User: The target is a LUD domain-containing protein from Desulfurella, possibly a single domain of it. Where does this 88-residue minibinder sit on it?

Target: MIEKLKESAKINKIDIVETESIDFLEKHNLDVTKEYDCKNDVGFVKALCVSANSAQTIIDIDKKEKLDKIMKTQDLYIVFHASDIKENLIDAYKFAKQKKESAYYIFVSQESKTADIEKTLVSGVQGPKRVVFVCVK

Starting binder: PVIVEDFTNDLPLVVRTEVELDDDGIVTATRTYADGTTETVTEPSDADSPLEAAGPYIQELIDLTKNEEYAEENGIAEGMAPLKITEQ

In silico complex, binder last:
């Protein structure tokens, strides 16, 4: 599944990295034992799963506050385990629902953007400027 | 039927899609916009269940958030779709 996800991520221009752990996030004073943490301009969230053929992560959102914190980050790391890669969107949704029932799910397929400081954003919240998918082996 | 509801951060924009799959394998998808207008599409489908039949319509809602102009006009985060999916 990881090879299929890497192919679709490349096609959809989504940054993805593989790692053994997310301990590197501790350098940003983030508590990696939590399901999500956001400090200053950097944050992470642990996703329930990812759809390999569409490069889409699924995140449980039970409270507006979690969504608001994620949307205010500049650099967002979306973390998932290689074992939570599912073939397609519907299989991923079924798995997410079984893993954790939630009022809402956020489906993330944000294209990577690297030069956000040089572009003037319109007023209002547009979410993170950079999203990176982090696959933990 | 499968009901998909799209929610935004700060604007009262709700896009609701209801998907039904009948015994003849025909999908009926009805989309309701924030202004109350609706669109209905019918088409054949190979899906084994209403949820599988809803897949393309769920993907369509997600794809709309990837359009920079649409996301900006509706006050939504680009490429991030907060959805509620109800199976009846």
């Amino acid at each position: 599944m990881i090879e299929k996800l890497k192919e679709s991520a490349k096609i959809n221009k989504i940054d993805i990295v593989e790692t053994e752990s997310i301990d590197f996030l501790e350098k940003h004073n983030l508590d990696v034992t939590k399901e999500y943490d956001c400090k200053n301009d950097v944050g992470f969230v642990k996703a329930l799963c990812v759809s390999a053929n569409s490069a889409q992560t699924i995140i449980d959102i039970d409270k507006k506050e979690k969504l608001d914190k994620i949307m205010k980050t500049q650099d967002l790391y979306i973390v998932f385990h290689a074992s939570d890669i599912k073939e397609n969107l519907i299989d991923a949704y079924k798995f997410a629902k079984q893993k954790k029932e939630s009022a809402y799910y956020i489906f993330v397929s944000q294209e990577s953007k690297t030069a956000d400081i040089e572009k003037t954003l319109v007023s209002g919240v547009q979410g993170p400027k950079r999203v990176v998918f982090v696959c933990v082996k | 039927p499968v009901i998909v509801e799209d929610f935004t951060n700060d604007l009262p924009l709700v896009v609701r899609t209801e998907v039904e799959l009948d015994d003849d394998g025909i999908v009926t998808a009805t989309r309701t916009y924030a202004d109350g207008t609706t669109e209905t599409v019918t088409e054949p489908s190979d899906a084994d269940s209403p949820l599988e039949a809803a897949g393309p319509y769920i993907q369509e809602l997600i794809d709309l958030t990837k359009n920079e102009e649409y996301a900006e006009e509706n006050g939504i985060a680009e490429g991030m779709a907060p959805l509620k999916i109800t199976e009846q």

Reply: The site spans an exposed strand of the target, around Y104 to V108, and neighbouring helices and loops. The binder's fifth strand pairs with that strand through backbone hydrogen bonds, while its first helix lies against target L89, I90, Y93 and K94. All structures and effects on binding described here are computed predictions, not laboratory measurements.

User: What does the first step, Q59F with E72L, do?

Reply: Predicted binding is reduced. In the binder's first helix, Q59 only grazes target S54, Q56 and L89, and phenylalanine rests more fully against them. In the second helix, however, L72 loses the contact E72 has with target V122, and binder E78 loses its salt bridge to target K113. Either mutation could be responsible, and the starting design remains the current lead.

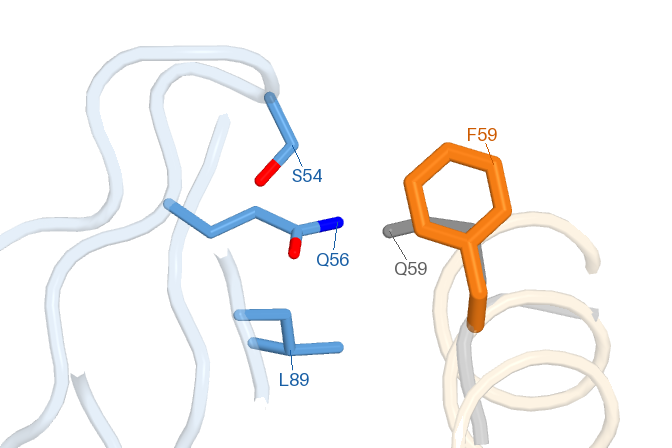
Q59F beside target S54, Q56 and L89, with the old side chain in gray, the new one in orange and target residues in blue. In every panel, a dashed line is a polar contact in that particular model; the text counts only contacts that most of the models share.

User: What about E52P?

Reply: This variant is predicted to bind far more weakly. E52, in the first helix, forms a salt bridge with target K94, whereas the proline variant cannot be placed reliably on the target. Proline removes the charge and lacks a backbone amide hydrogen, so it may also disturb the helix.

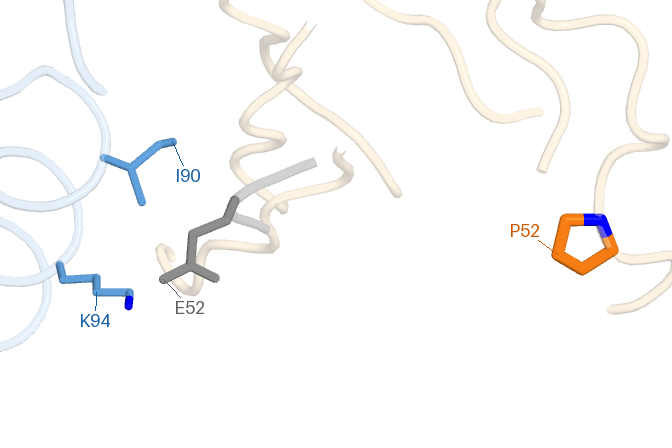
E52P near target I90 and K94, with the variant laid onto the earlier design's pose.

User: And P82I?

Reply: Predicted affinity rises sharply. P82, in the pairing strand, only brushes target Y105 and I106, while isoleucine nestles against I61, L67 and Y104. A branched hydrophobic side chain probably suits both this greasy patch and the strand's shape. The gain comes even though binder M80 loses contact with target I106, and binder I85 with target F107. This design becomes the current lead.

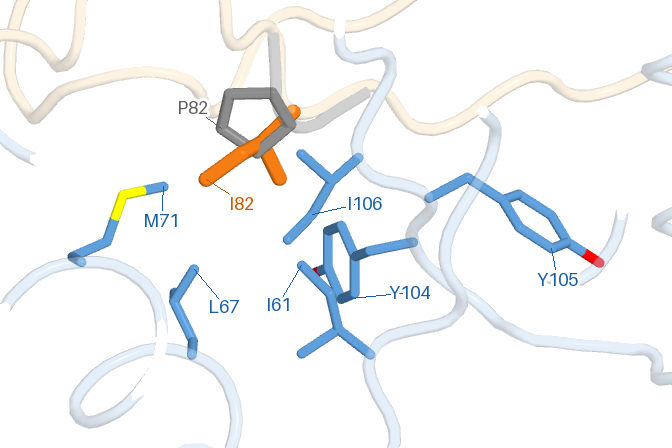
P82I among target I61, L67, M71, Y104, Y105 and I106.

User: How does A77I do on top of that?

Reply: Predicted binding is essentially unchanged. This binder loop residue trades alanine's contact with target M71 for contacts with Q126 and G127. The exchange appears to be even, and the mutation is not kept.

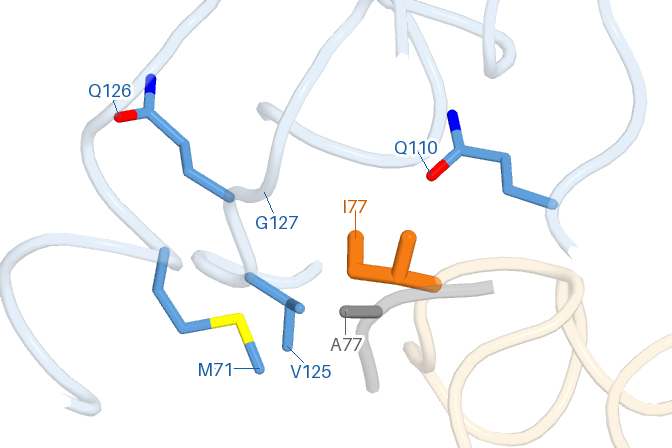
A77I with target M71, Q126 and G127 nearby.

User: What happens with E68Q and A81L together?

Reply: They bring a large predicted loss. E68, in the second helix, has a salt bridge to target K119, but neutral glutamine merely skims K113. In the pairing strand, L81 keeps alanine's backbone hydrogen bond to target F107. Elsewhere, hydrogen bonds from binder Q59 to target Q56 and from binder I85 to target Y93 disappear. Lost charge, added bulk or both could be the cause.

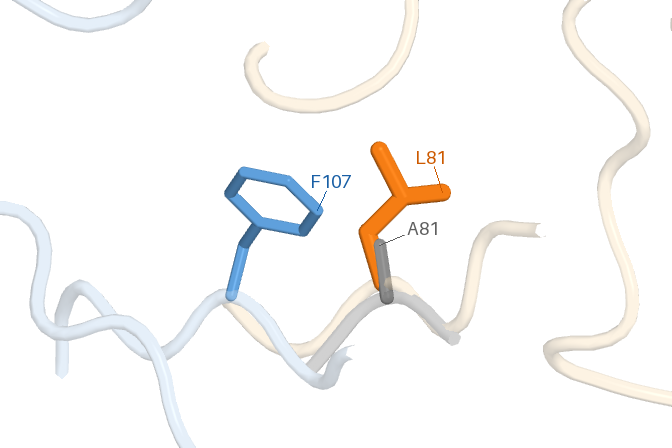
A81L next to target F107.

User: What if the next step is I82E?

Reply: Predicted affinity falls. Glutamate still touches target Y104 and picks up I106, but it gives up isoleucine's contacts with I61 and L67. A charged group is probably a poor match for those nonpolar side chains, so I82 stays.

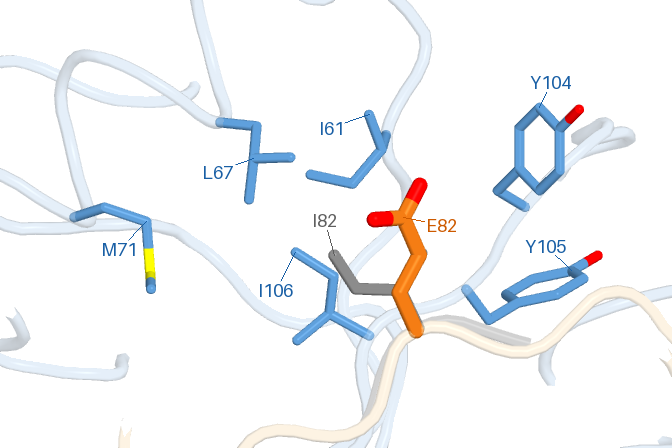
I82E surrounded by target I61, L67, Y104 and I106.

User: How does A77V fare?

Reply: It leaves predicted binding about where it is. Valine leans on target G127 in place of M71, and binder Q59 loses its hydrogen bond to target Q56. Like isoleucine, it seems to relocate the loop's contact without benefit, so the current lead keeps A77.

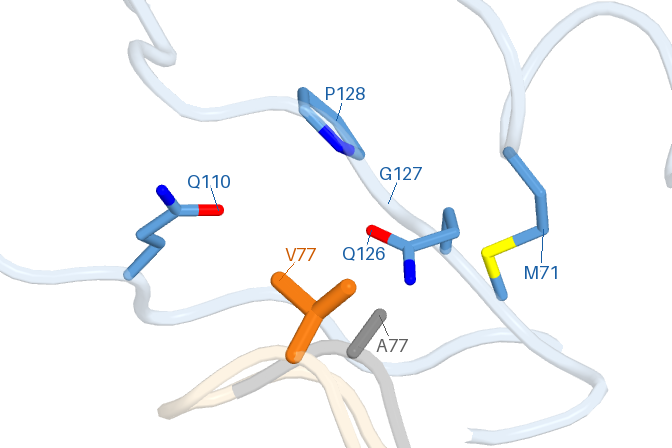
A77V near target M71, Q126, G127 and P128.

User: What comes of T8N with G55S?

Reply: The pair is predicted to bind more weakly. Binder loop position 8 has no lasting contact with the target as either residue. In the first helix, G55 lightly touches target L89 and I90, and serine settles against I90; binder E78 also gains contact with target K113. These contacts do not explain the loss.

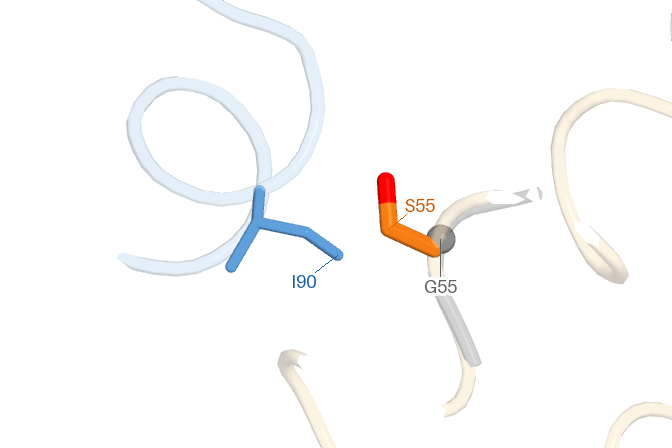
G55S beside target I90.

User: And A81W by itself?

Reply: Predicted binding is greatly reduced. The backbone hydrogen bond from A81 to target F107 is gone, and tryptophan makes only glancing contact with I106 and F107. This position probably has little spare room, so the large ring interferes with strand pairing.

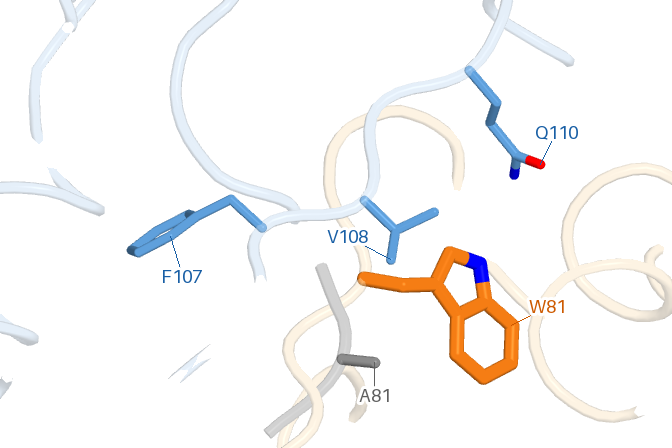
A81W alongside target F107, V108 and Q110.

User: What do L61R and E78R do?

Reply: This design is predicted to bind more tightly. Position 61, in the first helix, makes no stable target contact before or after. In the loop, E78's salt bridge to target K113 gives way to an arginine that lies along target Q110, hydrogen bonds to it through both backbone and side chain, and also bonds to the backbone of K129. Binder N9, L11 and I85 gain contacts with target M71, L67 and F107, respectively.

Arginine's reach and hydrogen bond donors plausibly suit these target loops, though neither mutation is tested alone. Both join P82I in the current lead.

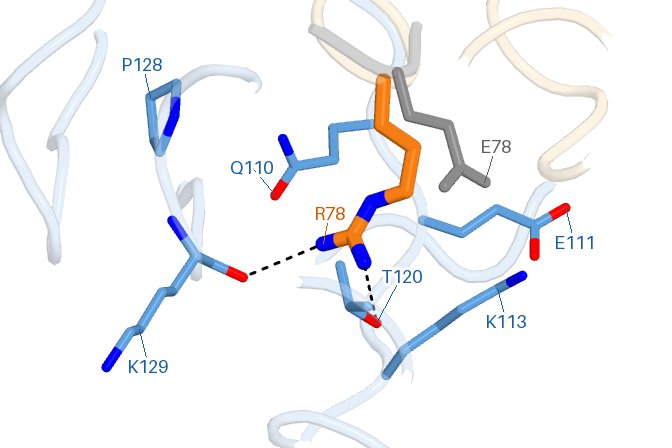
E78R among target Q110, K113, P128 and K129.

User: From there, what does A81S do?

Reply: The result is a predicted loss. Serine preserves the backbone hydrogen bond to target F107, but binder R78 loses part of its hold on target Q110, and binder I85 leaves F107. New contacts, including a salt bridge from binder D10 to target K64, do not compensate. Even a hydroxyl may add too much size or polarity here.

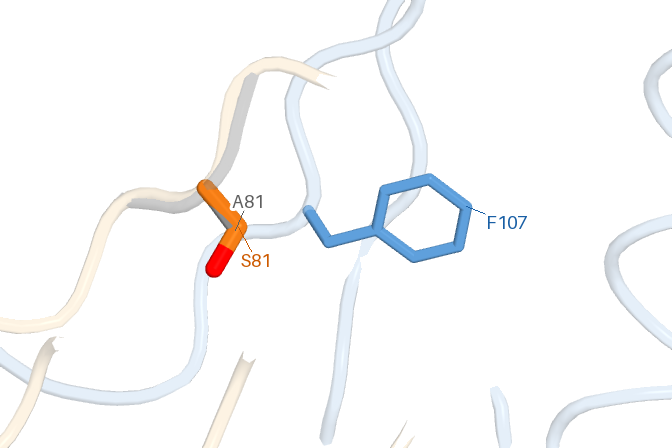
A81S next to target F107.

User: How about T65A with E69D?

Reply: Predicted affinity holds roughly steady. These positions, in the first and second helices, have no persistent target contact in either form, which may be why they tolerate the changes. Binder M80 gains a contact with target I106, but neither mutation is carried forward.

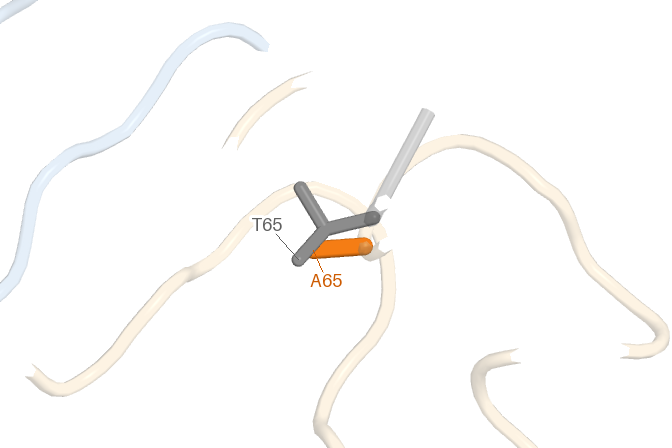
T65A, with no target residue close enough to be drawn.

User: What is the effect of L51Y and E68D?

Reply: Predicted affinity falls steeply. L51, in the first helix, fits against target I90, Y93 and K94, and tyrosine lets go of I90. E68 forms a salt bridge with target K113 in the current lead, which aspartate loses, perhaps because it is shorter. The bridge from binder E87 to target K97 also breaks, and binder Q59 and R78 lose packing against target L89 and Q110. The mutations' shares cannot be separated.

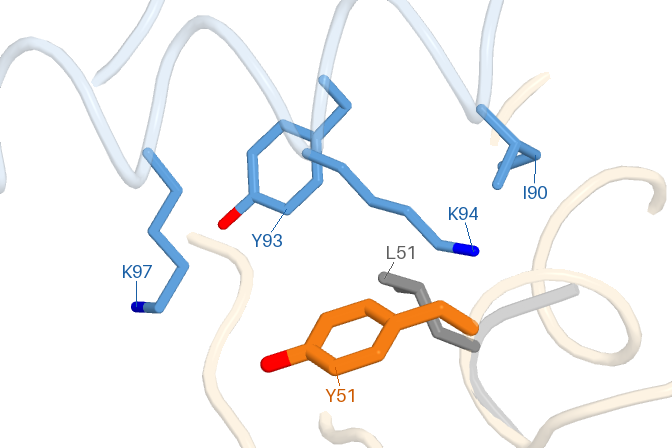
L51Y with target I90, Y93, K94 and K97.

User: And a step combining A77Y with A81M?

Reply: That design is predicted to bind much more weakly. Y77 swaps alanine's contact with target M71 for a hydrogen bond to Q110, and M81 retains the backbone bond to target F107. But the binder shifts: its N9 and L11 leave target M71 and L67, and R78 loses its backbone bond to Q110. Crowding at 81 would fit the earlier steps, although the tyrosine may contribute.

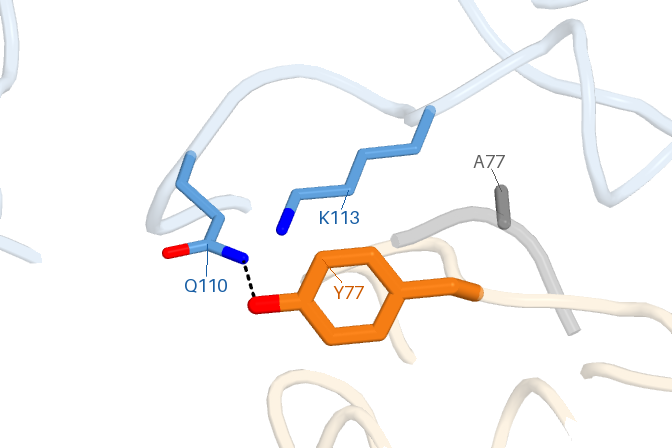
A77Y near target Q110 and K113, with the old binder laid onto the new pose.

User: What does L83P do?

Reply: It causes a large predicted loss. L83, in the pairing strand, makes a backbone hydrogen bond with target Y105 and rests on F107. Proline keeps the F107 contact but loses the bond, probably because it has no amide hydrogen to donate and fits strands poorly. Binder I85 also leaves F107 and binder Q59 loses its bond to target Q56, while new contacts with target I106 and K64 fail to offset this.

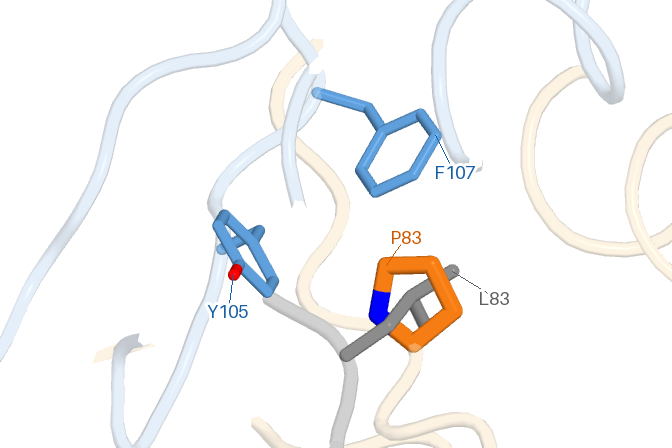
L83P beside target Y105 and F107.

User: What about L11F with I76N?

Reply: Predicted binding is reduced. Both sit in binder loops: F11 keeps leucine's contact with target L67 and adds Y104, while position 76 goes from grazing target Q126 to grazing T114. Binder A77 moves from target M71 to K113, binder N9 also leaves M71, and R78 loses its backbone bond to target Q110. The rearrangement may cost more than the new contacts provide.

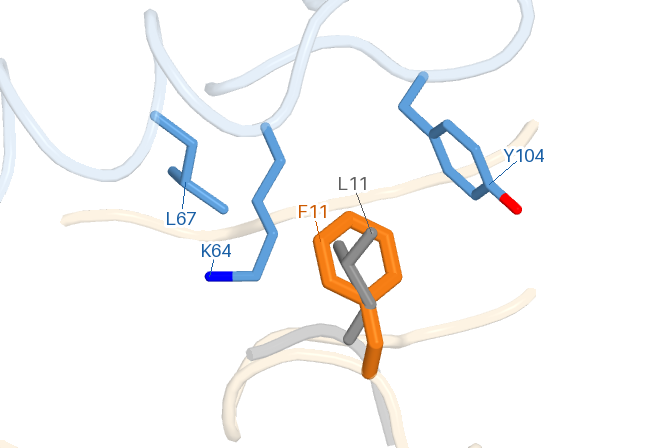
L11F near target K64, L67 and Y104.

User: How do Q59T and E72K turn out?

Reply: Together they are predicted to bind far more weakly. In the current lead, Q59 hydrogen bonds to target Q56 and lies against L89, whereas the shorter threonine hardly reaches L89 and loses the bond. Position 72 has no stable target contact with either charge. Binder R78 also loosens from target Q110, and binder N9 from target M71. Losing glutamine's reach is a plausible cause, but E72K cannot be excluded.

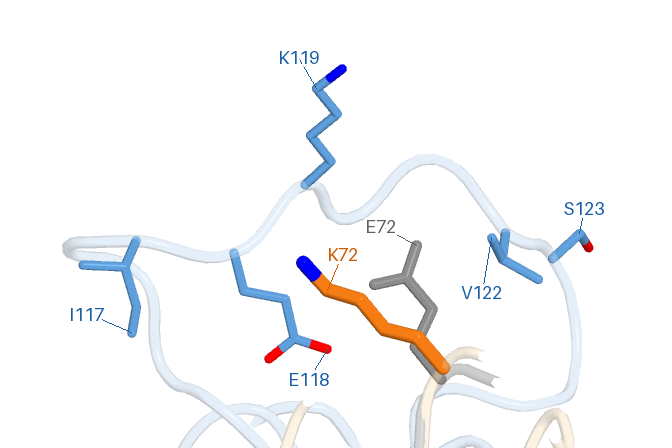
E72K with target I117, E118, K119, V122 and S123.

User: Which design is best overall?

Reply: The one carrying P82I, L61R and E78R. It is predicted to bind far more tightly than the start, and its interface is modelled with confidence.

Final binder: PVIVEDFTNDLPLVVRTEVELDDDGIVTATRTYADGTTETVTEPSDADSPLEAAGPYIQERIDLTKNEEYAEENGIARGMAILKITEQ

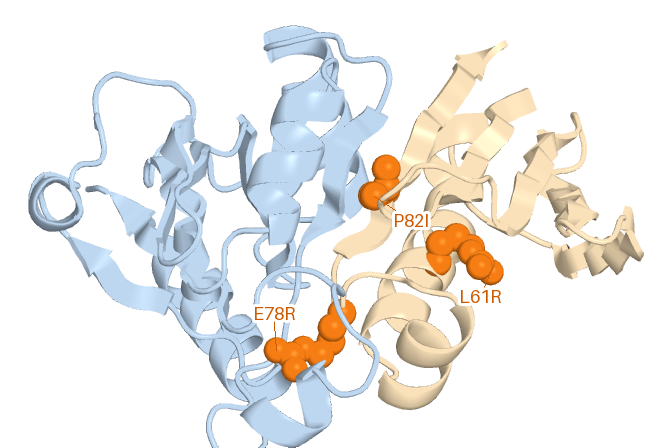
The whole final complex, with the target in pale blue, the binder in pale orange and side chains that differ from the start as orange spheres.

User: So what does this target want from a binder?

Reply: The predictions favor strand pairing, with the backbones of binder G79, A81 and L83 bonded to target S109, F107 and Y105. Hydrophobic side chains line that strand: M80 against target M71, V108 and P128, I85 against Y93 and F107, and I82, the clearest single gain, against L67 and Y104. They also favor R78 reaching target Q110 and K129, at least alongside R61.

On the binder's first helix, the favored design has aliphatic L51, I58 and I62 covering the target around L89 to Y93, with Q59 bonded to target Q56. Binder glutamates 52, 68 and 87 meet target K94, K113 and K97.

The predictions argue against proline at binder positions 52 and 83, a negative charge at 82, and anything larger or more polar than alanine at 81. Replacing L51, Q59 or E68 also looks risky, though that evidence comes only from paired mutations.